# Editing a minibinder against a C40 family peptidase

The target is a C40 family peptidase from Mycobacteriales.

Target sequence: MTRAAATVEPPPPPAPVQASAPPPEPTPAAGSPVGAAAVAAAKSQLGTPYVWGGAAPGGFDCSGLTSWAYRQAGLEIPRVAADQTVGRQVSYQELQPGDLVLWSGHAAMYAGDGMIIEAGSPVQMNPVRTENLGMTFRGFWRPTG

Starting binder: QKELEKLVKKLFKEFKKDMKEQGPDFAKSLKRPEDYYWPFKQWLIRNGLFKKEYMLTFMKLVQ

Backbone model:
């Protein structure tokens, strides 16, 4: 086990269209100031260790990072990942900075440019993905609606 | 193979004990096996115990 997922360049989730226009990309950000602020808050915590139950600088778990980041942006979202399916569900093509990427047991935040930010060991950025340890993907969710 | 499963069960039991000691109210909100996949992986990494086969074995054991 020598390949680290964190160092892999992001694959685009949809395959290029075989017979038509280039693959759709997320709409360039005209996203909300709240979502952008949440991303900036999360990025300020890159390198922070993973801590079970953590929701503050010094240590985060997955949904502790996302909820803390949104709190810095002035918006409360639920603490537990399973409850973070709030606001509006969006498609891959609609992704904007701040949108949550959610699984049955994990939460990450879309940071733009095909990347997510998530509380692994440590808080890190990785290519956006829908596969994750066999967990049920619960979609992309925009807390601001 | 059977000894690997025994080890992984022991490690998961230790992980759950640590979870309860650090945040018992939060731990009660994690009810399904999938809720533990990411936290358990991170716990193994933090403790210097991570091997890919442990996670694969764990996921098979709980399915």
């Amino acid at each position: 086990m020598t390949r680290a997922a964190a160092t892999v360049e992001p694959p685009p989730p949809p395959a290029p269209v075989q017979a038509s226009a280039p693959p759709p990309e997320p709409t360039p950000a005209a996203g909300s100031p709240v979502g952008a602020a949440a991303v900036a808050a999360a990025k300020s915590q890159l390198g922070t260790p993973y801590v079970w139950g953590g929701a503050a600088p010094g240590g985060f778990d997955c949904s502790g990072l996302t909820s803390w980041a949104y709190r810095q942006a002035g918006l409360e979202i639920p603490r537990v990942a399973a409850d973070q399916t709030v606001g509006r569900q969006v498609s891959y093509q609609e992704l904007q900075p701040g949108d949550l990427v959610l699984w049955s047991g994990h939460a990450a935040m879309y940071a733009g440019d095909g990347m997510i930010i998530e509380a692994g060991s440590p808080v890190q950025m990785n290519p956006v993905r829908t596969e994750n340890l066999g967990m049920t993907f619960r979609g992309f969710w925009r807390p601001t609606g | 193979q059977k000894e690997l499963e025994k080890l992984v069960k022991k490690l998961f039991k230790e992980f759950k004990k640590d979870m309860k000691e650090q945040g018992p109210d939060f731990a009660k909100s994690l009810k399904r096996p999938e809720d533990y996949y990411w936290p358990f992986k991170q716990w193994l990494i933090r403790n210097g115990l991570f091997k890919k086969e442990y996670m694969l074995t764990f996921m098979k054991l709980v399915q």

All structures and binding effects described here are computed, not measured.

## Phenylalanine 15 to methionine

Modelled against the target, the phenylalanine 15 to methionine mutant shows a large gain in affinity. Phe15, in the binder's first helix, has no stable contact with the target, whereas Met15 rests against target Trp52. Binder Asp18 and Trp43 also meet that ring, while Leu30 and Pro39 ease away. The flexible methionine may let its neighbours settle around the indole. This mutant becomes the current lead.

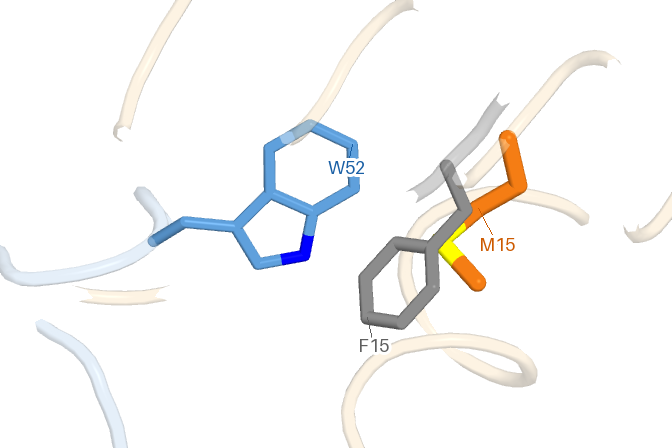
Phenylalanine 15 to methionine beside target Trp52, with the old side chain gray, the new one orange and the target blue. Each close-up shows one of several predicted models, with close polar atoms joined by dashes; only those that persist from model to model count as bonds in the text.

## Phenylalanine 26 to aspartate, methionine 59 to lysine

Changing phenylalanine 26 to aspartate and methionine 59 to lysine seems to diminish predicted affinity sharply. In the second helix, Phe26 covers target Trp52, Gly53 and Asp61; Asp26 trades these for a salt bridge to target Arg79. In the fourth helix, Met59 leans on target Leu133, which Lys59 only grazes. Both edits replace nonpolar packing with charge, and either could be responsible.

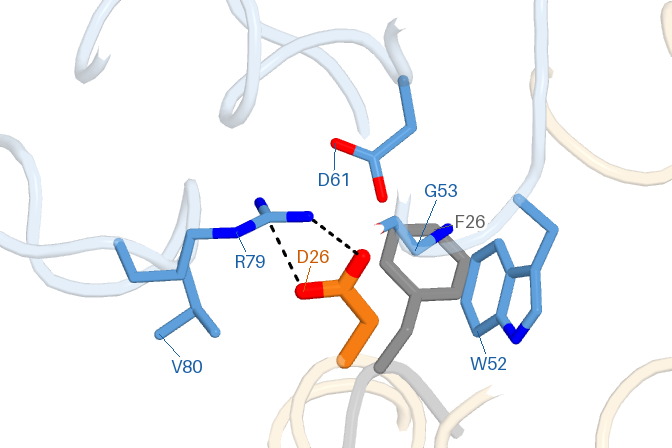
Phenylalanine 26 to aspartate near target Trp52, Gly53, Asp61 and Arg79, with the old binder overlaid on the new pose.

## Arginine 32 to glutamate, proline 39 to arginine

With arginine 32 to glutamate and proline 39 to arginine, predicted binding trails far behind that of the current lead. Beforehand, loop residue Arg32 brushes target Ser104, and Pro39, in the third helix, brushes target Tyr50 and Trp52. The mutant cannot be placed reliably on the target, so contacts cannot explain the loss.

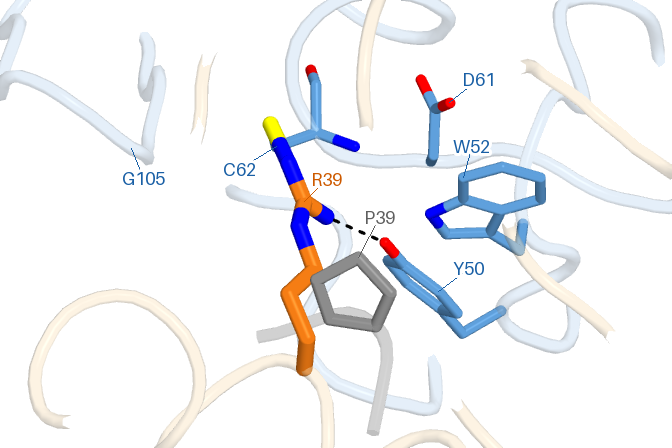
Proline 39 to arginine, with target Tyr50, Trp52 and Asp61.

## Phenylalanine 26 to tyrosine

Within the binder, the phenylalanine 26 to tyrosine edit decreases computed affinity. The ring still lies against target Trp52 and Gly53, but meets Arg79 instead of Asp61. Meanwhile, binder Met15, Asp18 and Gln22 lose hold of target Trp52. Accommodating the added hydroxyl may draw the first helix away from the indole.

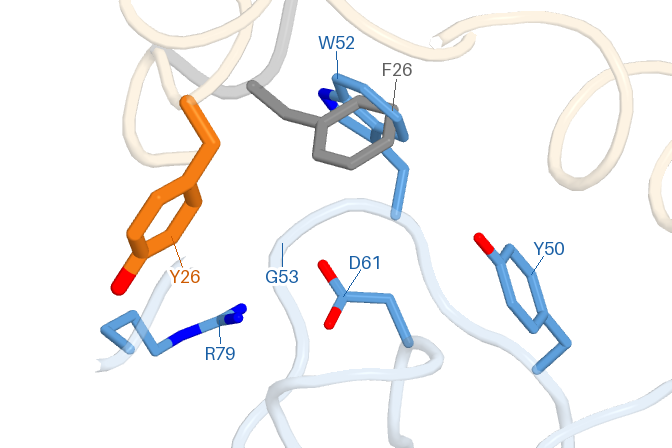
Phenylalanine 26 to tyrosine among target Trp52, Gly53, Asp61 and Arg79.

## Glutamine 42 to glutamate

The sequence containing glutamine 42 to glutamate is predicted to bind more loosely. Either side chain reaches from the third helix to target Tyr50 and Gly120 and hydrogen-bonds to the backbone and side chain of target Ser121. Elsewhere, binder Trp38 loses target Gly120, while binder Glu34 gains target Ser104. With the local contacts unchanged, the cost plausibly comes from partly burying a charge.

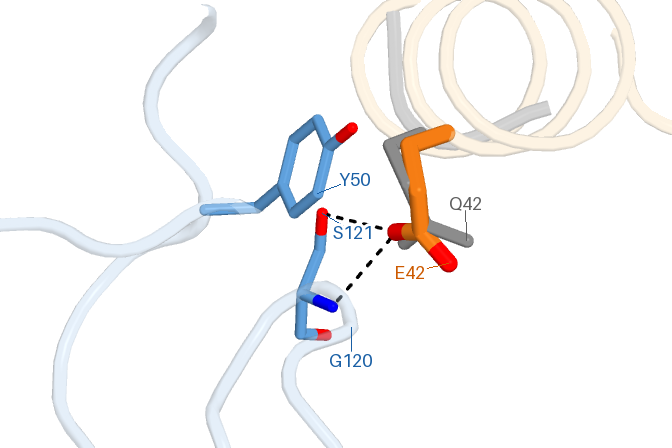
Glutamine 42 to glutamate beside target Tyr50, Gly120 and Ser121.

## Tryptophan 38 to phenylalanine

The tryptophan 38 to phenylalanine mutant behaves as a severely compromised binder in the predictions. Trp38, in the third helix, nestles among target Tyr50, His106, Glu118 and Gly120 and hydrogen-bonds to the backbone of target Ala119. Phe38 occupies much the same site but is smaller and has no ring NH to donate. Both differences probably matter.

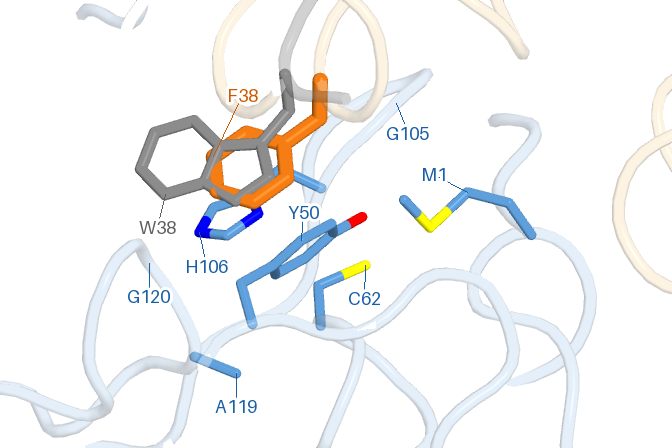
Tryptophan 38 to phenylalanine amid target Tyr50, Cys62, His106, Ala119 and Gly120.

## Methionine 19 to valine

Assessed against the target, methionine 19 to valine gives a large loss in predicted affinity. Both residues touch target Trp52 from the first helix, but with valine, binder Met15, Asp18 and Gln22 no longer do. Short, beta-branched and less suited to helices, valine may disturb this whole face.

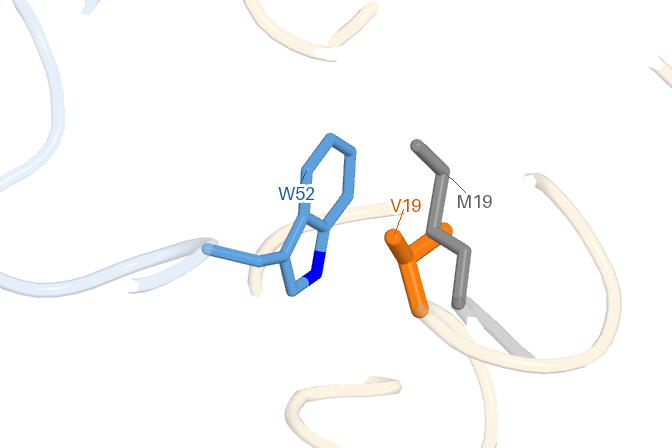
Methionine 19 to valine next to target Trp52.

## Aspartate 18 to tryptophan

Changing aspartate 18 to tryptophan appears to reduce modelled affinity greatly. Like the aspartate, Trp18 contacts target Trp52 from the first helix, but the binder shifts position, and its Met15 and Trp43 leave that ring. The extra bulk likely displaces useful packing.

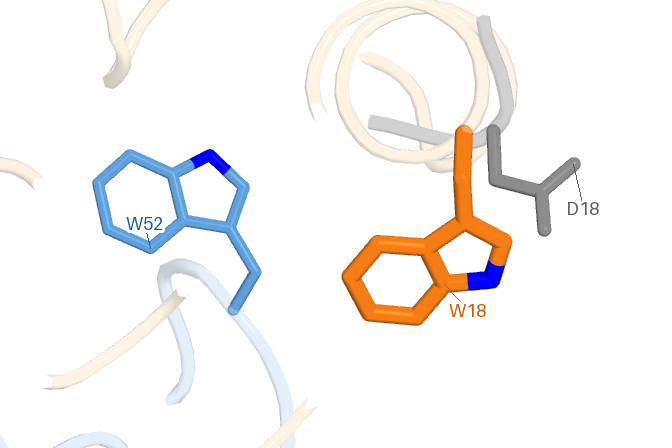
Aspartate 18 to tryptophan next to target Trp52.

## Proline 39 to methionine, tryptophan 43 to aspartate

With proline 39 to methionine and tryptophan 43 to aspartate, computed binding falls far short of the current lead's. Met39 engages target Trp52 more fully than proline does. One helical turn along, however, Asp43 gives up the tryptophan's contact with that ring, and binder Asp18 loses it too. Removing the aromatic surface is a plausible cause, though the edits are not tested separately.

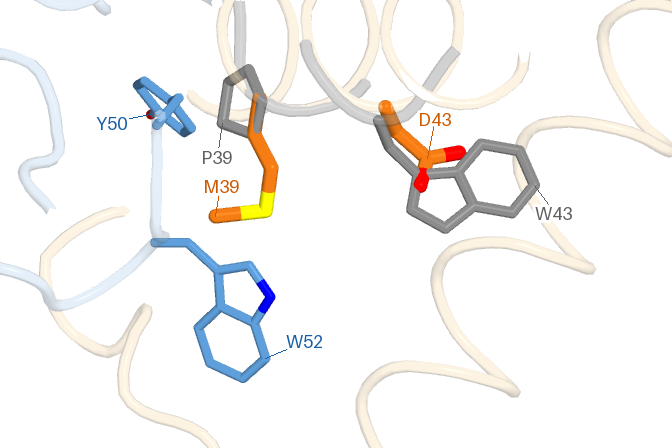
Proline 39 to methionine and tryptophan 43 to aspartate, with target Tyr50 and Trp52.

## Arginine 32 to alanine, arginine 46 to leucine

Within the binder, arginine 32 to alanine and arginine 46 to leucine together lower predicted affinity steeply. Ala32 loses a faint contact with target Ser104. In the third helix, Arg46 skims target Tyr50 and Trp52, whereas Leu46 sits against target Ser121. Binder Asp18, Gln22 and Trp43 all part from target Trp52, suggesting an indirect cost that cannot be assigned to one edit.

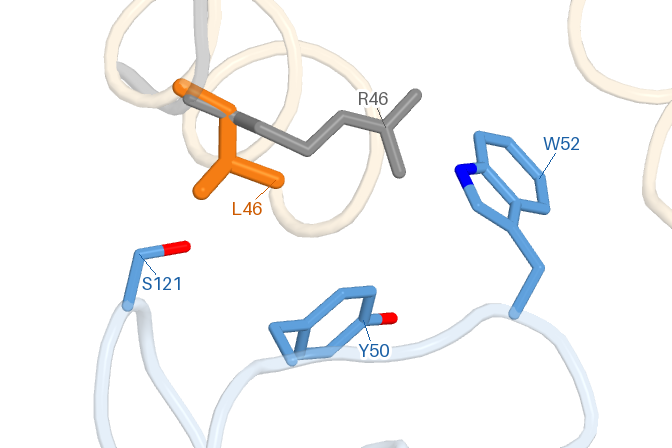
Arginine 46 to leucine near target Tyr50, Trp52 and Ser121.

## Glycine 23 to alanine

The sequence containing glycine 23 to alanine is expected to bind more tightly. Gly23, in the loop after the first helix, makes no lasting target contact. Alanine's methyl group reaches target Trp52, and binder Glu34 gains a hydrogen bond to target Ser104. The methyl probably fills a small gap and may also stiffen the loop. This mutant, which retains Met15, becomes the current lead.

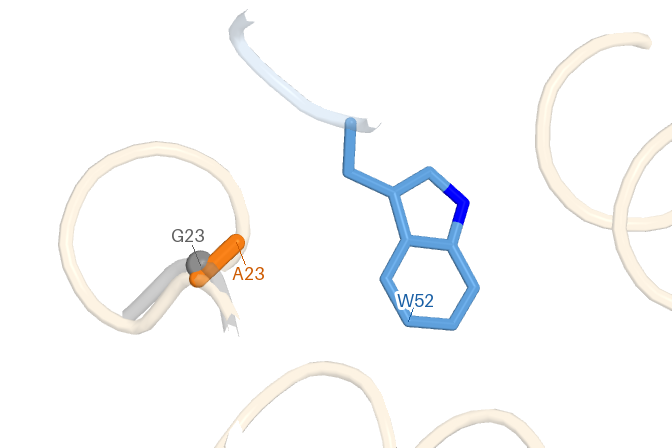
Glycine 23 to alanine beside target Trp52.

## Methionine 19 to phenylalanine

The methionine 19 to phenylalanine mutant is modelled as a much weaker binder. Phe19 still meets target Trp52, but distant contacts rearrange: despite some additions, binder Glu34 loses its hydrogen bond to target Ser104, Tyr37 leaves target Leu133, and Ile45 leaves target Ser121. A rigid ring may fit poorly where methionine can bend.

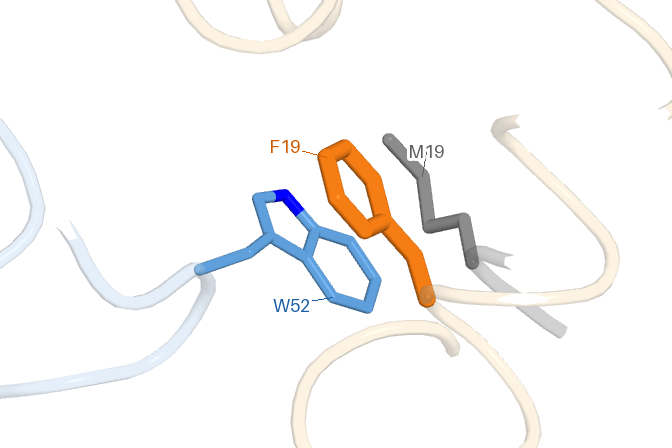
Methionine 19 to phenylalanine beside target Trp52.

## Lysine 51 to isoleucine, methionine 59 to isoleucine

Evaluated against the target, lysine 51 to isoleucine with methionine 59 to isoleucine yields a gain in predicted affinity. Loop position 51 has no persistent target contact either way. Ile59 keeps the contact with target Leu133 and adds target Met135, which suits a nonpolar side chain.

Among other shifts, binder Pro39 gains a backbone hydrogen bond to target Trp52, and binder Lys52 replaces Tyr37 against target Leu133. Broader hydrophobic packing may explain the gain, but neither edit is isolated. Both are carried into the current lead.

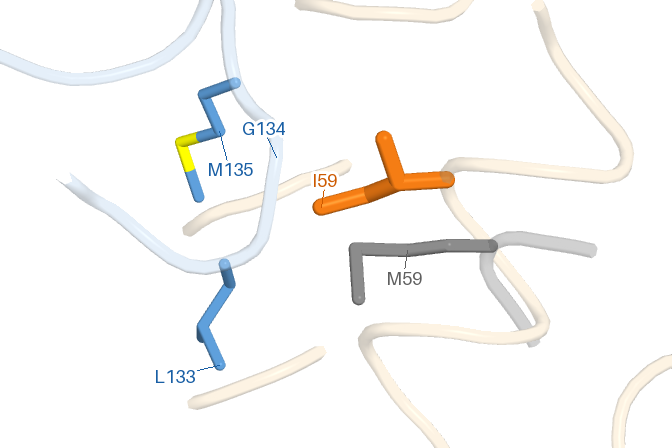
Methionine 59 to isoleucine with target Leu133, Gly134 and Met135.

## Arginine 46 to glutamine

Changing arginine 46 to glutamine seems to leave predicted affinity about intact. Arg46 only grazes target Trp52, while Gln46 hydrogen-bonds to target Ser121 and the backbone of target Tyr50. Binder Gln63, however, loses its bond to the backbone of target Gly134. These changes may offset each other, and exposed hydrogen bonds often add little because water competes for them. The current lead keeps Arg46.

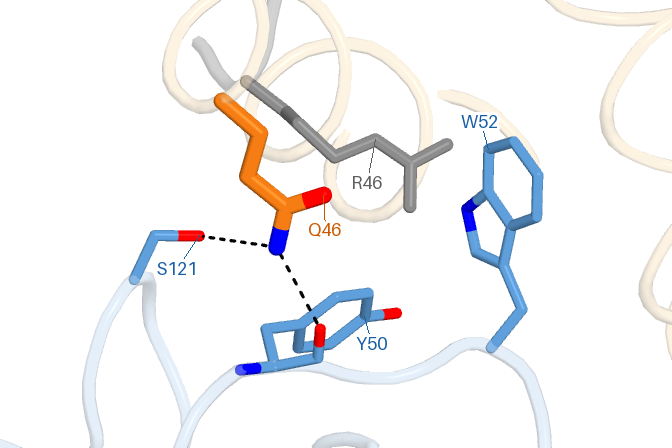
Arginine 46 to glutamine near target Tyr50, Trp52 and Ser121.

## Alanine 23 to glycine

Predicted binding by the alanine 23 to glycine mutant lags far behind that of the current lead. Without the methyl, position 23 scarcely reaches target Trp52. Binder Pro39 loses its hydrogen bond to that residue, and binder Lys52 and Met55 leave target Leu133. This reversal suggests that alanine helps seat the wider interface.

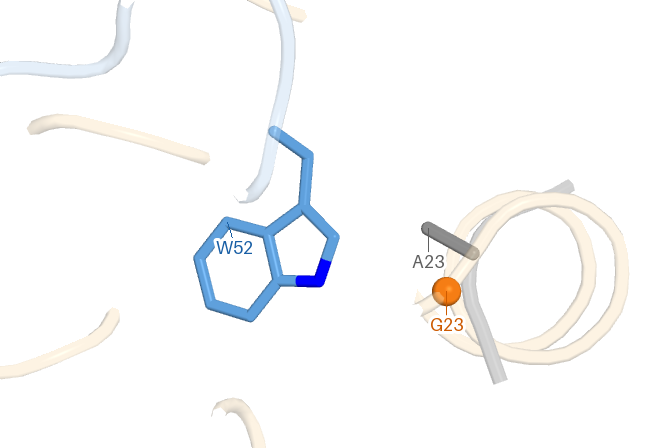
Alanine 23 to glycine beside target Trp52.

## Methionine 19 to arginine

Within the binder, methionine 19 to arginine greatly decreases computed affinity. Arg19 still lies along target Trp52, but binder Ala27 and Leu30 replace Met15 and Asp18 around the ring, and binder Pro39 loses its hydrogen bond. As with valine and phenylalanine, touching the indole is not enough. Methionine's slim, flexible, uncharged chain appears to fit best.

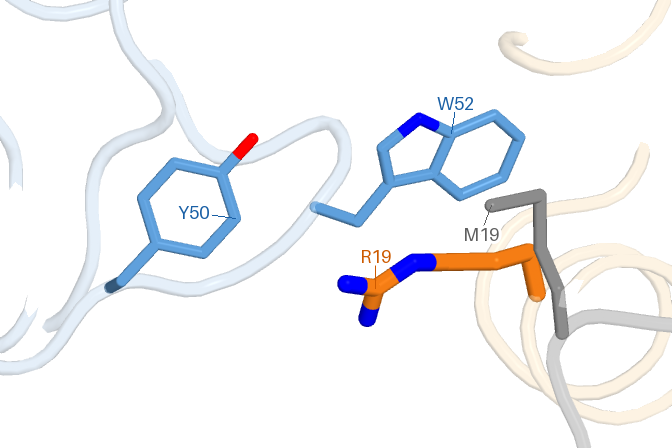
Methionine 19 to arginine with target Tyr50 and Trp52.

## The final design

The best design combines phenylalanine 15 to methionine, glycine 23 to alanine, lysine 51 to isoleucine and methionine 59 to isoleucine. Its predicted binding ranks far above that of the starting binder, and its interface is modelled with confidence.

Final sequence: QKELEKLVKKLFKEMKKDMKEQAPDFAKSLKRPEDYYWPFKQWLIRNGLFIKEYMLTFIKLVQ

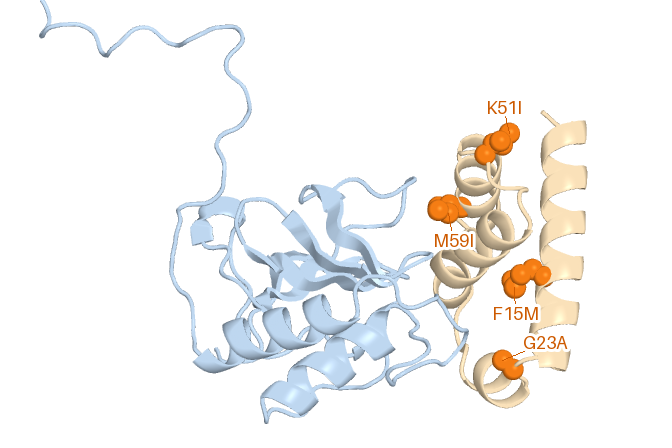
The final complex, with the target pale blue, the binder pale orange and side chains that differ from the start as orange spheres.

## What this target wants from a binder

The predictions favor a snug, mostly nonpolar enclosure for target Trp52. The binder builds it from flexible methionines at 15 and 19, a small alanine at 23 and phenylalanine at 26, joined by Asp18, Gln22, Pro39 and Trp43. Extra bulk at 18, a branched, aromatic or charged residue at 19, glycine at 23 and a hydroxyl on the ring at 26 are all disfavored.

On the binder's third helix, the predictions prefer side chains that both pack and donate hydrogen bonds: Trp38 to the backbone of target Ala119, and neutral Gln42 to target Ser121. They also favor a hydrophobic residue at binder position 59, against target Leu133 and Met135, although that evidence comes from paired edits.

Avoid judging an edit by one new contact. Here, added salt bridges or hydrogen bonds do not guarantee better predicted affinity, and many of the poorer mutants loosen the packing around target Trp52.